# Side-chain changes in a minibinder against a DNA repair methyltransferase

The target was methylated-DNA--protein-cysteine methyltransferase from Pseudomonadota, and the binder was a 91-residue minibinder.

Target sequence: MYARDHALIATPIGLIRVEGDEQTVLSLSIGAEGPPAEGTSGPVRNAVDQLAGYFAGTRTAFDLPLPVLRSSRGTVLRDALVAVRYGGALSYGELARQLGSSARAIGQLCARNPLPIIVPCHRVLGAGGILGHYCAGDGPITKQWLLEHERRHLAGA

Starting design: NPGRMRLSDAVHDVMHYLIKKFASSPRKLQEAFAVEARVVKKYGRLRLKGVEFSEEELAEAFREAAREVGAEHLWPDFREAIREVFRRAAQ

The two are predicted to dock like this:
Amino acid sequence: MYARDHALIATPIGLIRVEGDEQTVLSLSIGAEGPPAEGTSGPVRNAVDQLAGYFAGTRTAFDLPLPVLRSSRGTVLRDALVAVRYGGALSYGELARQLGSSARAIGQLCARNPLPIIVPCHRVLGAGGILGHYCAGDGPITKQWLLEHERRHLAGA
Amino acid sequence: NPGRMRLSDAVHDVMHYLIKKFASSPRKLQEAFAVEARVVKKYGRLRLKGVEFSEEELAEAFREAAREVGAEHLWPDFREAIREVFRRAAQ
């Protein structure tokens, strides 16, 4: 059991709290509260640096140690979400077809994502490009911001 | 509409200008992000609808947000960025 560490940073979508330990980045919360914190563990400090690059528009992918998941379905979903390219998107149905699942199940797994942004569930959309639900931050407002942010920096990357 | 920009485009362009200006100042960049976050939250539904703002409307929104988050010392930088963004959009 490793000691918990956290950072709290200001971002364009509100305060983000990153939690981790000496080996992994464990969770990310959008719309957190509290005093500024930089973190002390390598994974948390690295996550802060990478998030700074992401919000500045200079980083398009994350390279961070994430938890080993006990569920094979959870691992497959997380890997598929990470594979959705920066500035791109898939529908819930498309992702469900790829994974032998249902759009409802994909939606529920996205809602339980402990690492939004890093694991890019914001890139999964409803039919016809409808934003749909987003359980992080200010819901659709946050999801749209992330999608627009990525699309605007994709041409300049 | 001449002299108006989609709120989402205007906010993006202002922040793009400031990210470059504050590239060597992590503290100023963090403060600028806090200002942006307040604008995004306060005007989030109008932003979703694609509402356009004039230069004056955007300046008021950013100035109020800067006041509310304690970053009013950055107002001159925001005002400069807003002026430049609207100047470029008019070309």
């Amino acid at each position: 059991m490793y000691a918990r560490d956290h950072a709290l940073i200001a971002t364009p979508i509100g305060l983000i709290r990153v939690e981790g330990d000496e080996q992994t980045v464990l969770s990310l919360s959008i719309g957190a509260e509290g005093p500024p914190a930089e973190g002390t563990s390598g994974p948390v400090r690295n996550a802060v640096d990478q998030l700074a690059g992401y919000f500045a528009g200079t980083r398009t992918a994350f390279d961070l140690p994430l938890p080993v998941l006990r569920s094979s379905r959870g691992t497959v979903l997380r890997d598929a979400l990470v594979a959705v390219r920066y500035g791109g998107a898939l529908s819930y149905g498309e992702l469900a077809r790829q994974l032998g699942s249902s759009a409802r199940a994909i939606g529920q797994l996205c809602a339980r994502n402990p690492l939004p942004i890093i694991v890019p569930c914001h890139r999964v959309l409803g039919a016809g490009g409808i934003l749909g639900h987003y359980c992080a931050g200010d819901g659709p407002i946050t999801k749209q911001w992330l999608l627009e942010h990525e699309r605007r920096h994709l041409a300049g990357a | 509409n001449p002299g108006r920009m989609r709120l989402s485009d205007a906010v993006h362009d202002v922040m793009h200008y400031l990210i470059k200006k504050f590239a060597s100042s992590p503290r100023k960049l963090q403060e600028a992000f806090a200002v942006e976050a307040r604008v995004v939250k306060k005007y989030g539904r109008l932003r979703l609808k694609g509402v356009e703002f004039s230069e004056e409307e955007l300046a008021e929104a950013f100035r109020e947000a800067a006041r509310e988050v304690g970053a009013e010392h950055l107002w001159p930088d925001f005002r400069e960025a807003i002026r430049e963004v609207f100047r470029r959009a008019a070309q």

All structures and outcomes described here were computed from predicted interfaces, and none was measured.

The starting design rested two helices on the target. On the first, Ser8, Asp9 and His12 gathered around target Arg152, offering hydrogen bonds, a salt bridge and packing, respectively, while Ile19 touched target Ala56. On the second, Gln30, Phe33, Glu36 and Ala37 followed the target's stretch from Ala10 to Pro12. Farther along, Val40 and Leu48 leaned on the target helix bearing Ile141, Gln144 and Trp145, and Lys41 and Arg47 formed salt bridges with target Asp138 and Glu148.

Each design was made from, and compared with, the best one so far, called the parent. All changes were in the binder.

1. The first design had proline in place of Ala37, valine in place of Lys41 and asparagine in place of Gly44. Its predicted affinity was far lower than the parent's. Ala37 had rested on target Pro12, Lys41 had paired with target Asp138, and Gly44 had only grazed target Ile141. The variant could not be placed reliably. Proline may have disturbed the helix, and valine cannot form a salt bridge, but the effects were not separated.

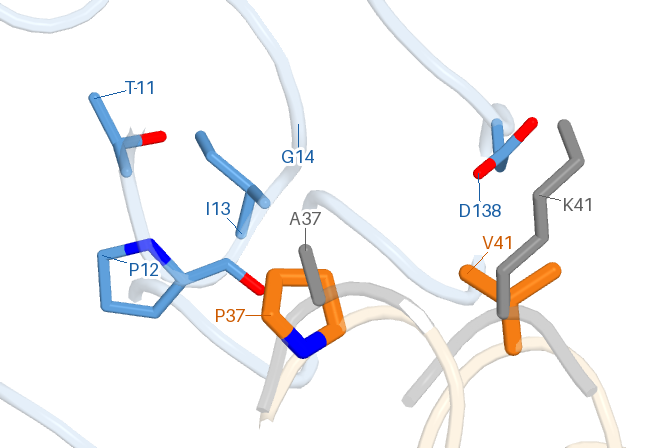
Proline in place of Ala37 and valine in place of Lys41, laid onto the parent's pose near target Pro12 and Asp138, with old side chains gray, new ones orange and target residues blue. In every panel, a dashed line is a polar contact in that particular model; the description keeps to bonds found in a majority of the models.

2. A design with alanine in place of Asp9, tryptophan in place of His12 and tyrosine in place of Val40 was set against the parent, and its computed binding was far inferior. Asp9 and His12 had engaged target Arg152, and Val40 had lain against target Trp145. No dependable arrangement emerged. The missing charge or crowding by the larger rings could have been responsible.

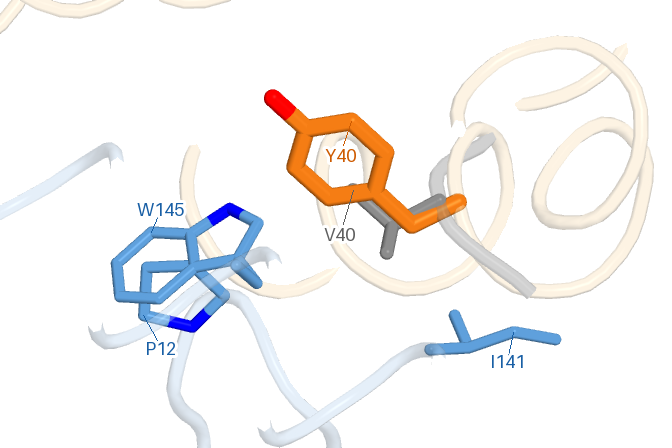
Tyrosine in place of Val40, with target Pro12, Ile141 and Trp145.

3. With glutamine in place of Leu48, the design was predicted to bind much less strongly than the parent. Leucine had packed against target Ile141 and Gln144. Glutamine still touched Gln144 and added a hydrogen bond to it, but lost Ile141. The new polar bond apparently did not repay the loss of nonpolar packing.

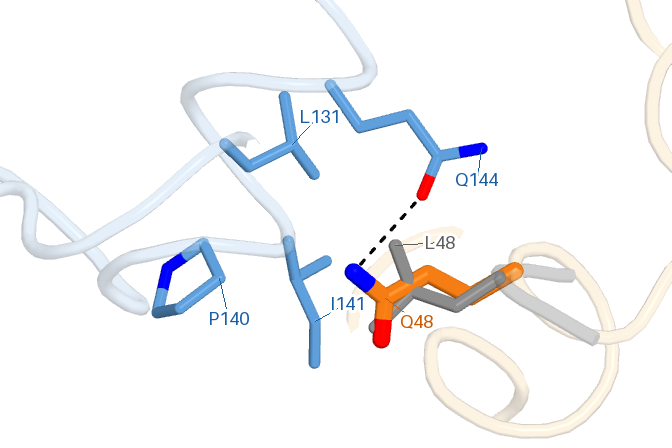
Glutamine in place of Leu48, with target Leu131, Pro140, Ile141 and Gln144.

4. For the design with aspartate in place of Glu36, modelled binding deteriorated sharply. Glutamate had lain across target Pro12 and hydrogen-bonded to target Trp145, whereas the variant's position was uncertain. Aspartate has the same charge but is one methylene shorter, which suggested that reach mattered here.

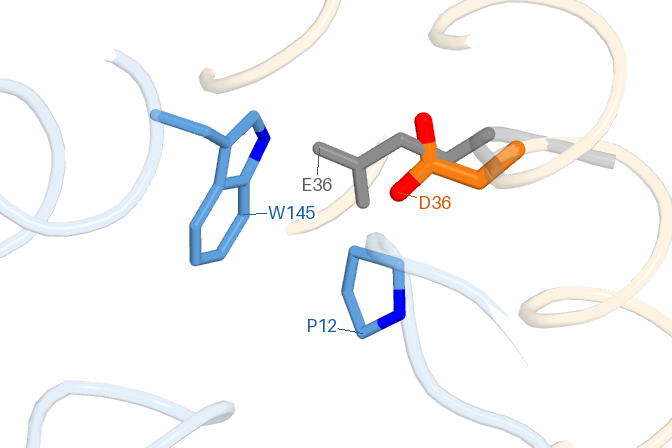
Aspartate in place of Glu36, with target Pro12 and Trp145.

5. For histidine in place of Lys41, predicted binding was far lower. The salt bridge to target Asp138 became a hydrogen bond. Histidine is shorter than lysine and mostly uncharged at neutral pH, so it was probably a poorer partner for the carboxylate even though contact survived.

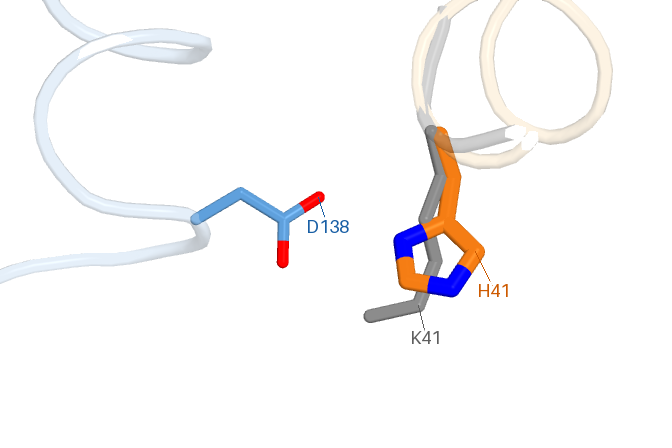
Histidine in place of Lys41, with target Asp138.

6. Following the introduction of aspartate in place of His12 and phenylalanine in place of Arg47, computed binding was greatly reduced. His12 had touched target Arg152, and Arg47 had paired with target Glu148 while lying near the like charge of that same arginine. The new contacts could not be established. Losing the salt bridge may have outweighed any relief from repulsion, though the aspartate could also have contributed.

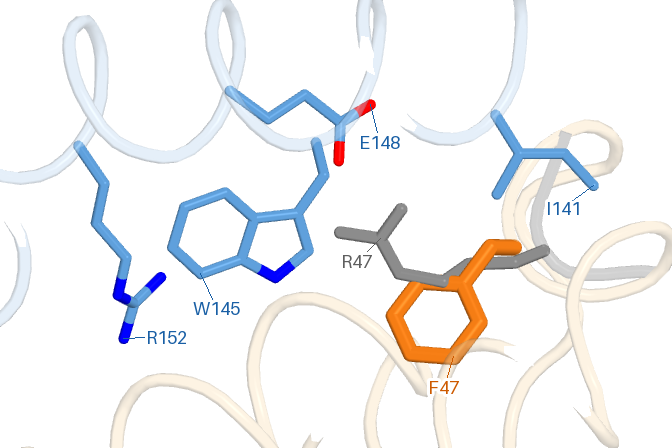
Phenylalanine in place of Arg47, with target Ile141, Trp145, Glu148 and Arg152.

7. This design carried leucine in place of Asp9 and aspartate in place of Gln30. Compared with the parent's, its expected affinity was much lower. Asp9 had paired with target Arg152, and Gln30 had hydrogen-bonded to the backbone of target Ala10. The model gave no trustworthy placement, but both interactions were plausibly lost, since leucine is nonpolar and aspartate lacks glutamine's length and amide.

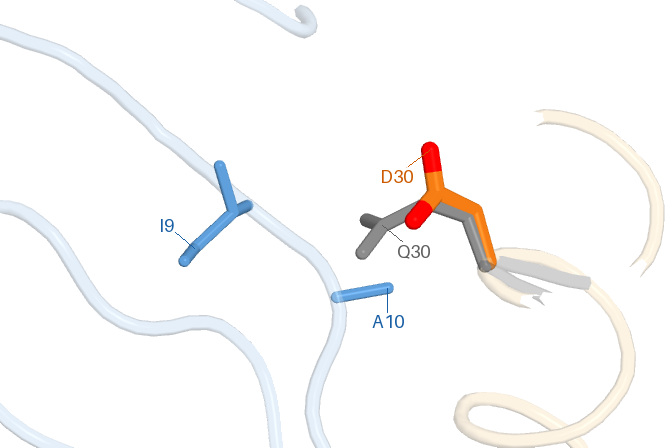
Aspartate in place of Gln30, laid onto the parent's pose near target Ile9 and Ala10.

8. When tyrosine in place of His16 was tested against the parent, predicted binding was markedly inferior. His16 had made no persistent contact with the target, and the variant had no well-defined bound position. The contacts did not explain this result.

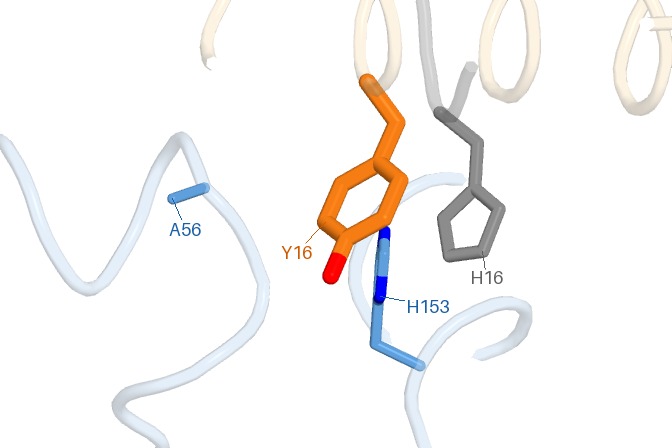
Tyrosine in place of His16, with target Ala56 and His153.

9. With isoleucine in place of Leu48, the modelled design seemed to bind less strongly than the parent. Isoleucine kept target Ile141 and Gln144 and added Pro140. Elsewhere, binder Ala37 reached target Ile13, and binder Arg47 no longer lay close to target Arg152. These apparent gains left the decline unexplained, although isoleucine's branching next to the backbone may have suited the helix less well.

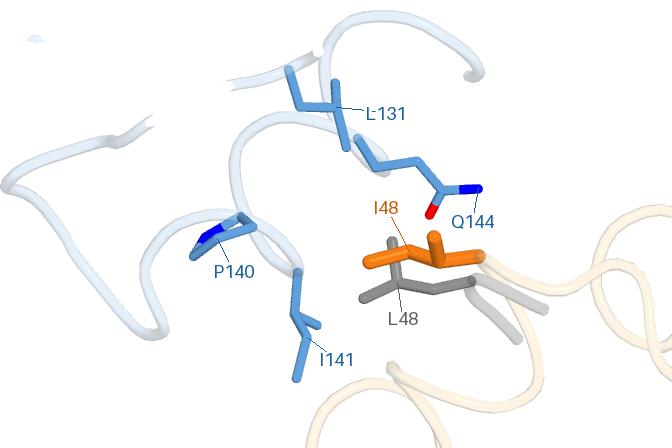
Isoleucine in place of Leu48, with target Leu131, Pro140, Ile141 and Gln144.

10. For the design with phenylalanine in place of His12 and methionine in place of Leu48, predicted binding improved. Phenylalanine retained the packing against target Arg152 and extended it to His153. Methionine added target Pro140 to Ile141 and Gln144, perhaps fitting more easily because it is unbranched. The close approach of binder Arg47 to target Arg152 disappeared, but it had also done so in designs 3 and 9. Neither change could be credited alone, and both passed into the new parent.

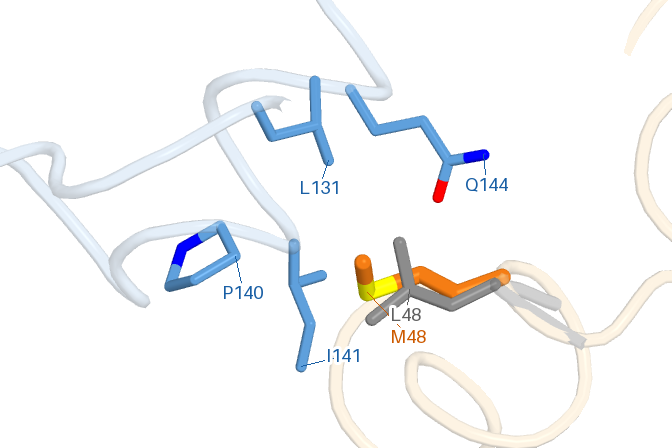
Methionine in place of Leu48, with target Leu131, Pro140, Ile141 and Gln144.

11. For methionine in place of Phe33 together with lysine in place of Ala37, computed binding was far lower. Phe33 had covered target Thr11, Pro12 and Phe55, and Ala37 had adjoined the same proline. No reliable complex was obtained. Loss of the flat ring, or the arrival of a long charged chain beside Pro12, might have spoiled the fit.

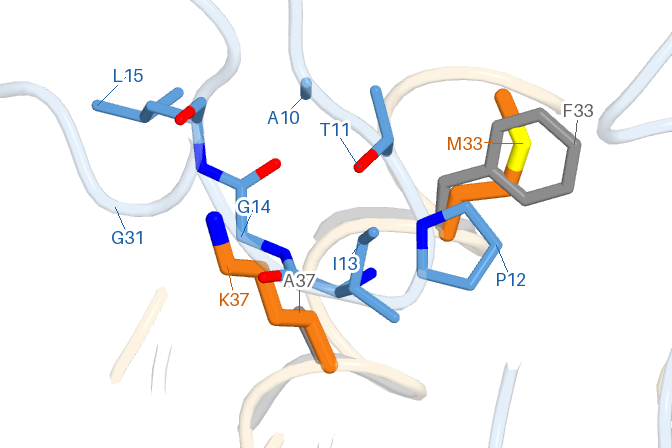
Methionine in place of Phe33 and lysine in place of Ala37, laid onto the parent's pose near target Ala10 through Leu15.

12. After tyrosine was put in place of Phe12 and arginine in place of Gln30, predicted binding was severely reduced. Phe12 had lain against target Arg152 and His153, and Gln30 against target Ala10. Where the variant sat was unclear, so the added hydroxyl and the longer, charged arginine both remained possible causes.

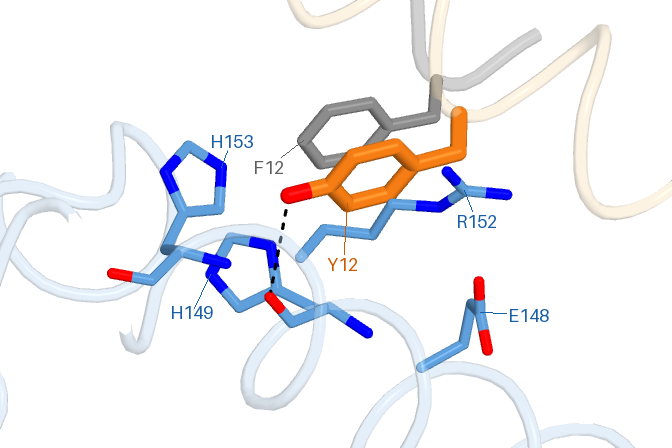
Tyrosine in place of Phe12, with target Glu148, His149, Arg152 and His153.

13. The next design had lysine in place of Gln30 and leucine in place of Lys41. Its modelled affinity fell far below the parent's. The old residues had supplied a hydrogen bond to target Ala10 and a salt bridge to target Asp138. Their replacements could not be located with confidence. Leucine cannot pair with a carboxylate, so the result agreed with design 5, although the change at position 30 may have shared the cost.

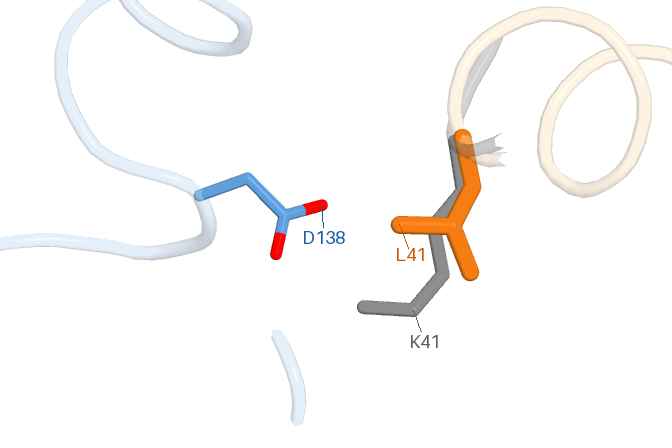
Leucine in place of Lys41, laid onto the parent's pose near target Asp138.

14. A design with tryptophan in place of Phe33 was compared with the parent, and its predicted binding was superior. Tryptophan kept target Thr11, Pro12 and Phe55 while also reaching Ala10, Ala52 and Ala56. Its broader ring probably covered this largely nonpolar patch more completely. This design became the parent.

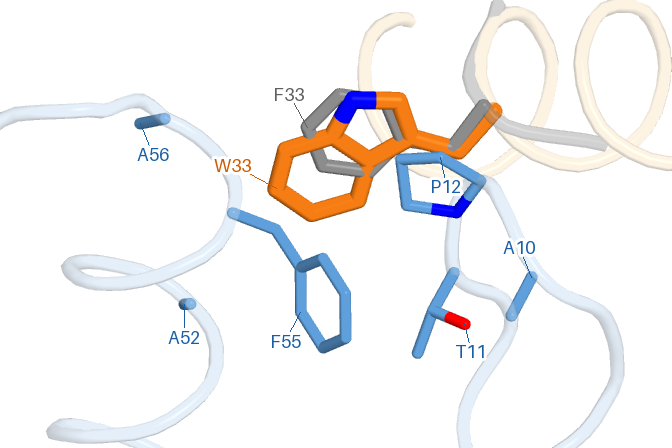
Tryptophan in place of Phe33, with target Ala10, Thr11, Pro12, Ala52, Phe55 and Ala56.

15. With phenylalanine in place of Ala37, the design was expected to bind less strongly than the parent. Alanine had touched only target Pro12, and the ring reached Ile13 and Gly14 as well. However, binder Arg47 lost the packing against target Trp145 that it had in the parent. The added bulk may have shifted the helix, and alanine was retained.

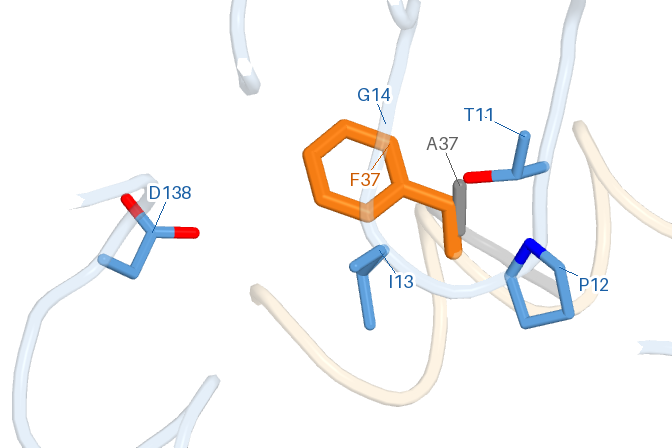
Phenylalanine in place of Ala37, with target Pro12, Ile13, Gly14 and Asp138.

16. For the design with serine in place of Asp9, valine in place of Ile19 and valine in place of Ala71, computed binding improved. Serine exchanged the salt bridge to target Arg152 for a hydrogen bond, and Val19 kept the contact with target Ala56. Position 71, in a binder loop, had no lasting target contact before or after. The contacts offered no clear reason for the gain, and all three changes were carried forward.

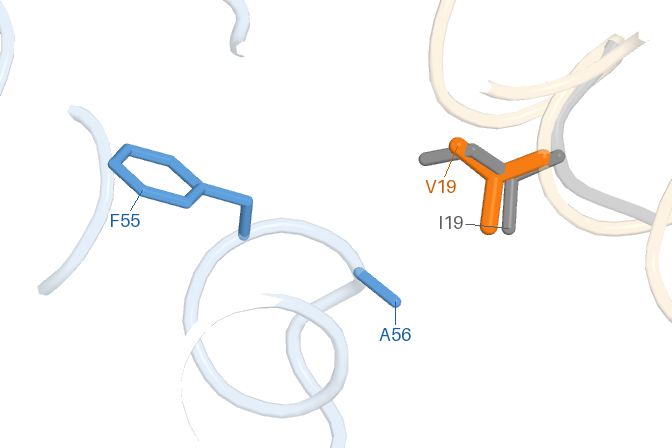
Valine in place of Ile19, with target Phe55 and Ala56.

Design 16 was the best overall, with a confidently modelled interface and predicted binding far better than at the start. It differed from the starting design by Ser9, Phe12, Val19, Trp33, Met48 and Val71.

Final sequence: NPGRMRLSSAVFDVMHYLVKKFASSPRKLQEAWAVEARVVKKYGRLRMKGVEFSEEELAEAFREAAREVGVEHLWPDFREAIREVFRRAAQ

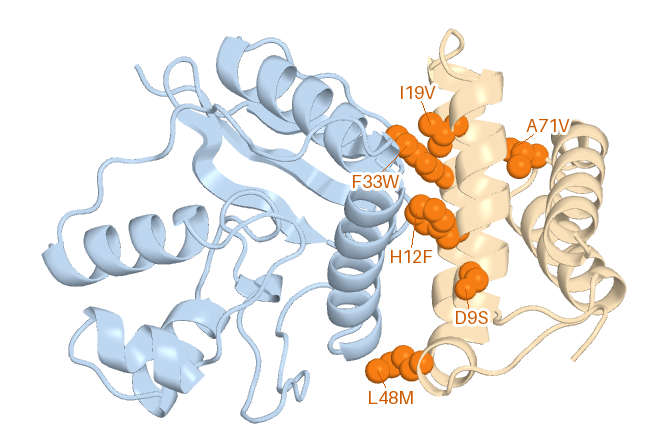
The whole final complex, with the target pale blue, the binder pale orange and side chains that differ from the start as orange spheres.

The predictions favored a broad aromatic side chain at binder position 33, spanning the target patch around Pro12 and Phe55. They also favored a full-length glutamate at 36 to reach target Trp145, a positively charged lysine at 41 facing target Asp138, and a small residue at 37. Position 48 suited leucine or methionine against target Ile141, although methionine was tested only alongside phenylalanine at 12, which covered target Arg152 and His153. The best design also kept Gln30, Val40 and Arg47, and polar side chains at 8 and 9 facing target Arg152, but none of these was tested singly.

The predictions argued against shortening Glu36, removing the charge of Lys41, enlarging Ala37, placing glutamine or isoleucine at 48, and placing tyrosine at 16. Touching more of the target was not enough, for wider contact accompanied a predicted gain with Trp33 but predicted losses with Phe37 and Ile48.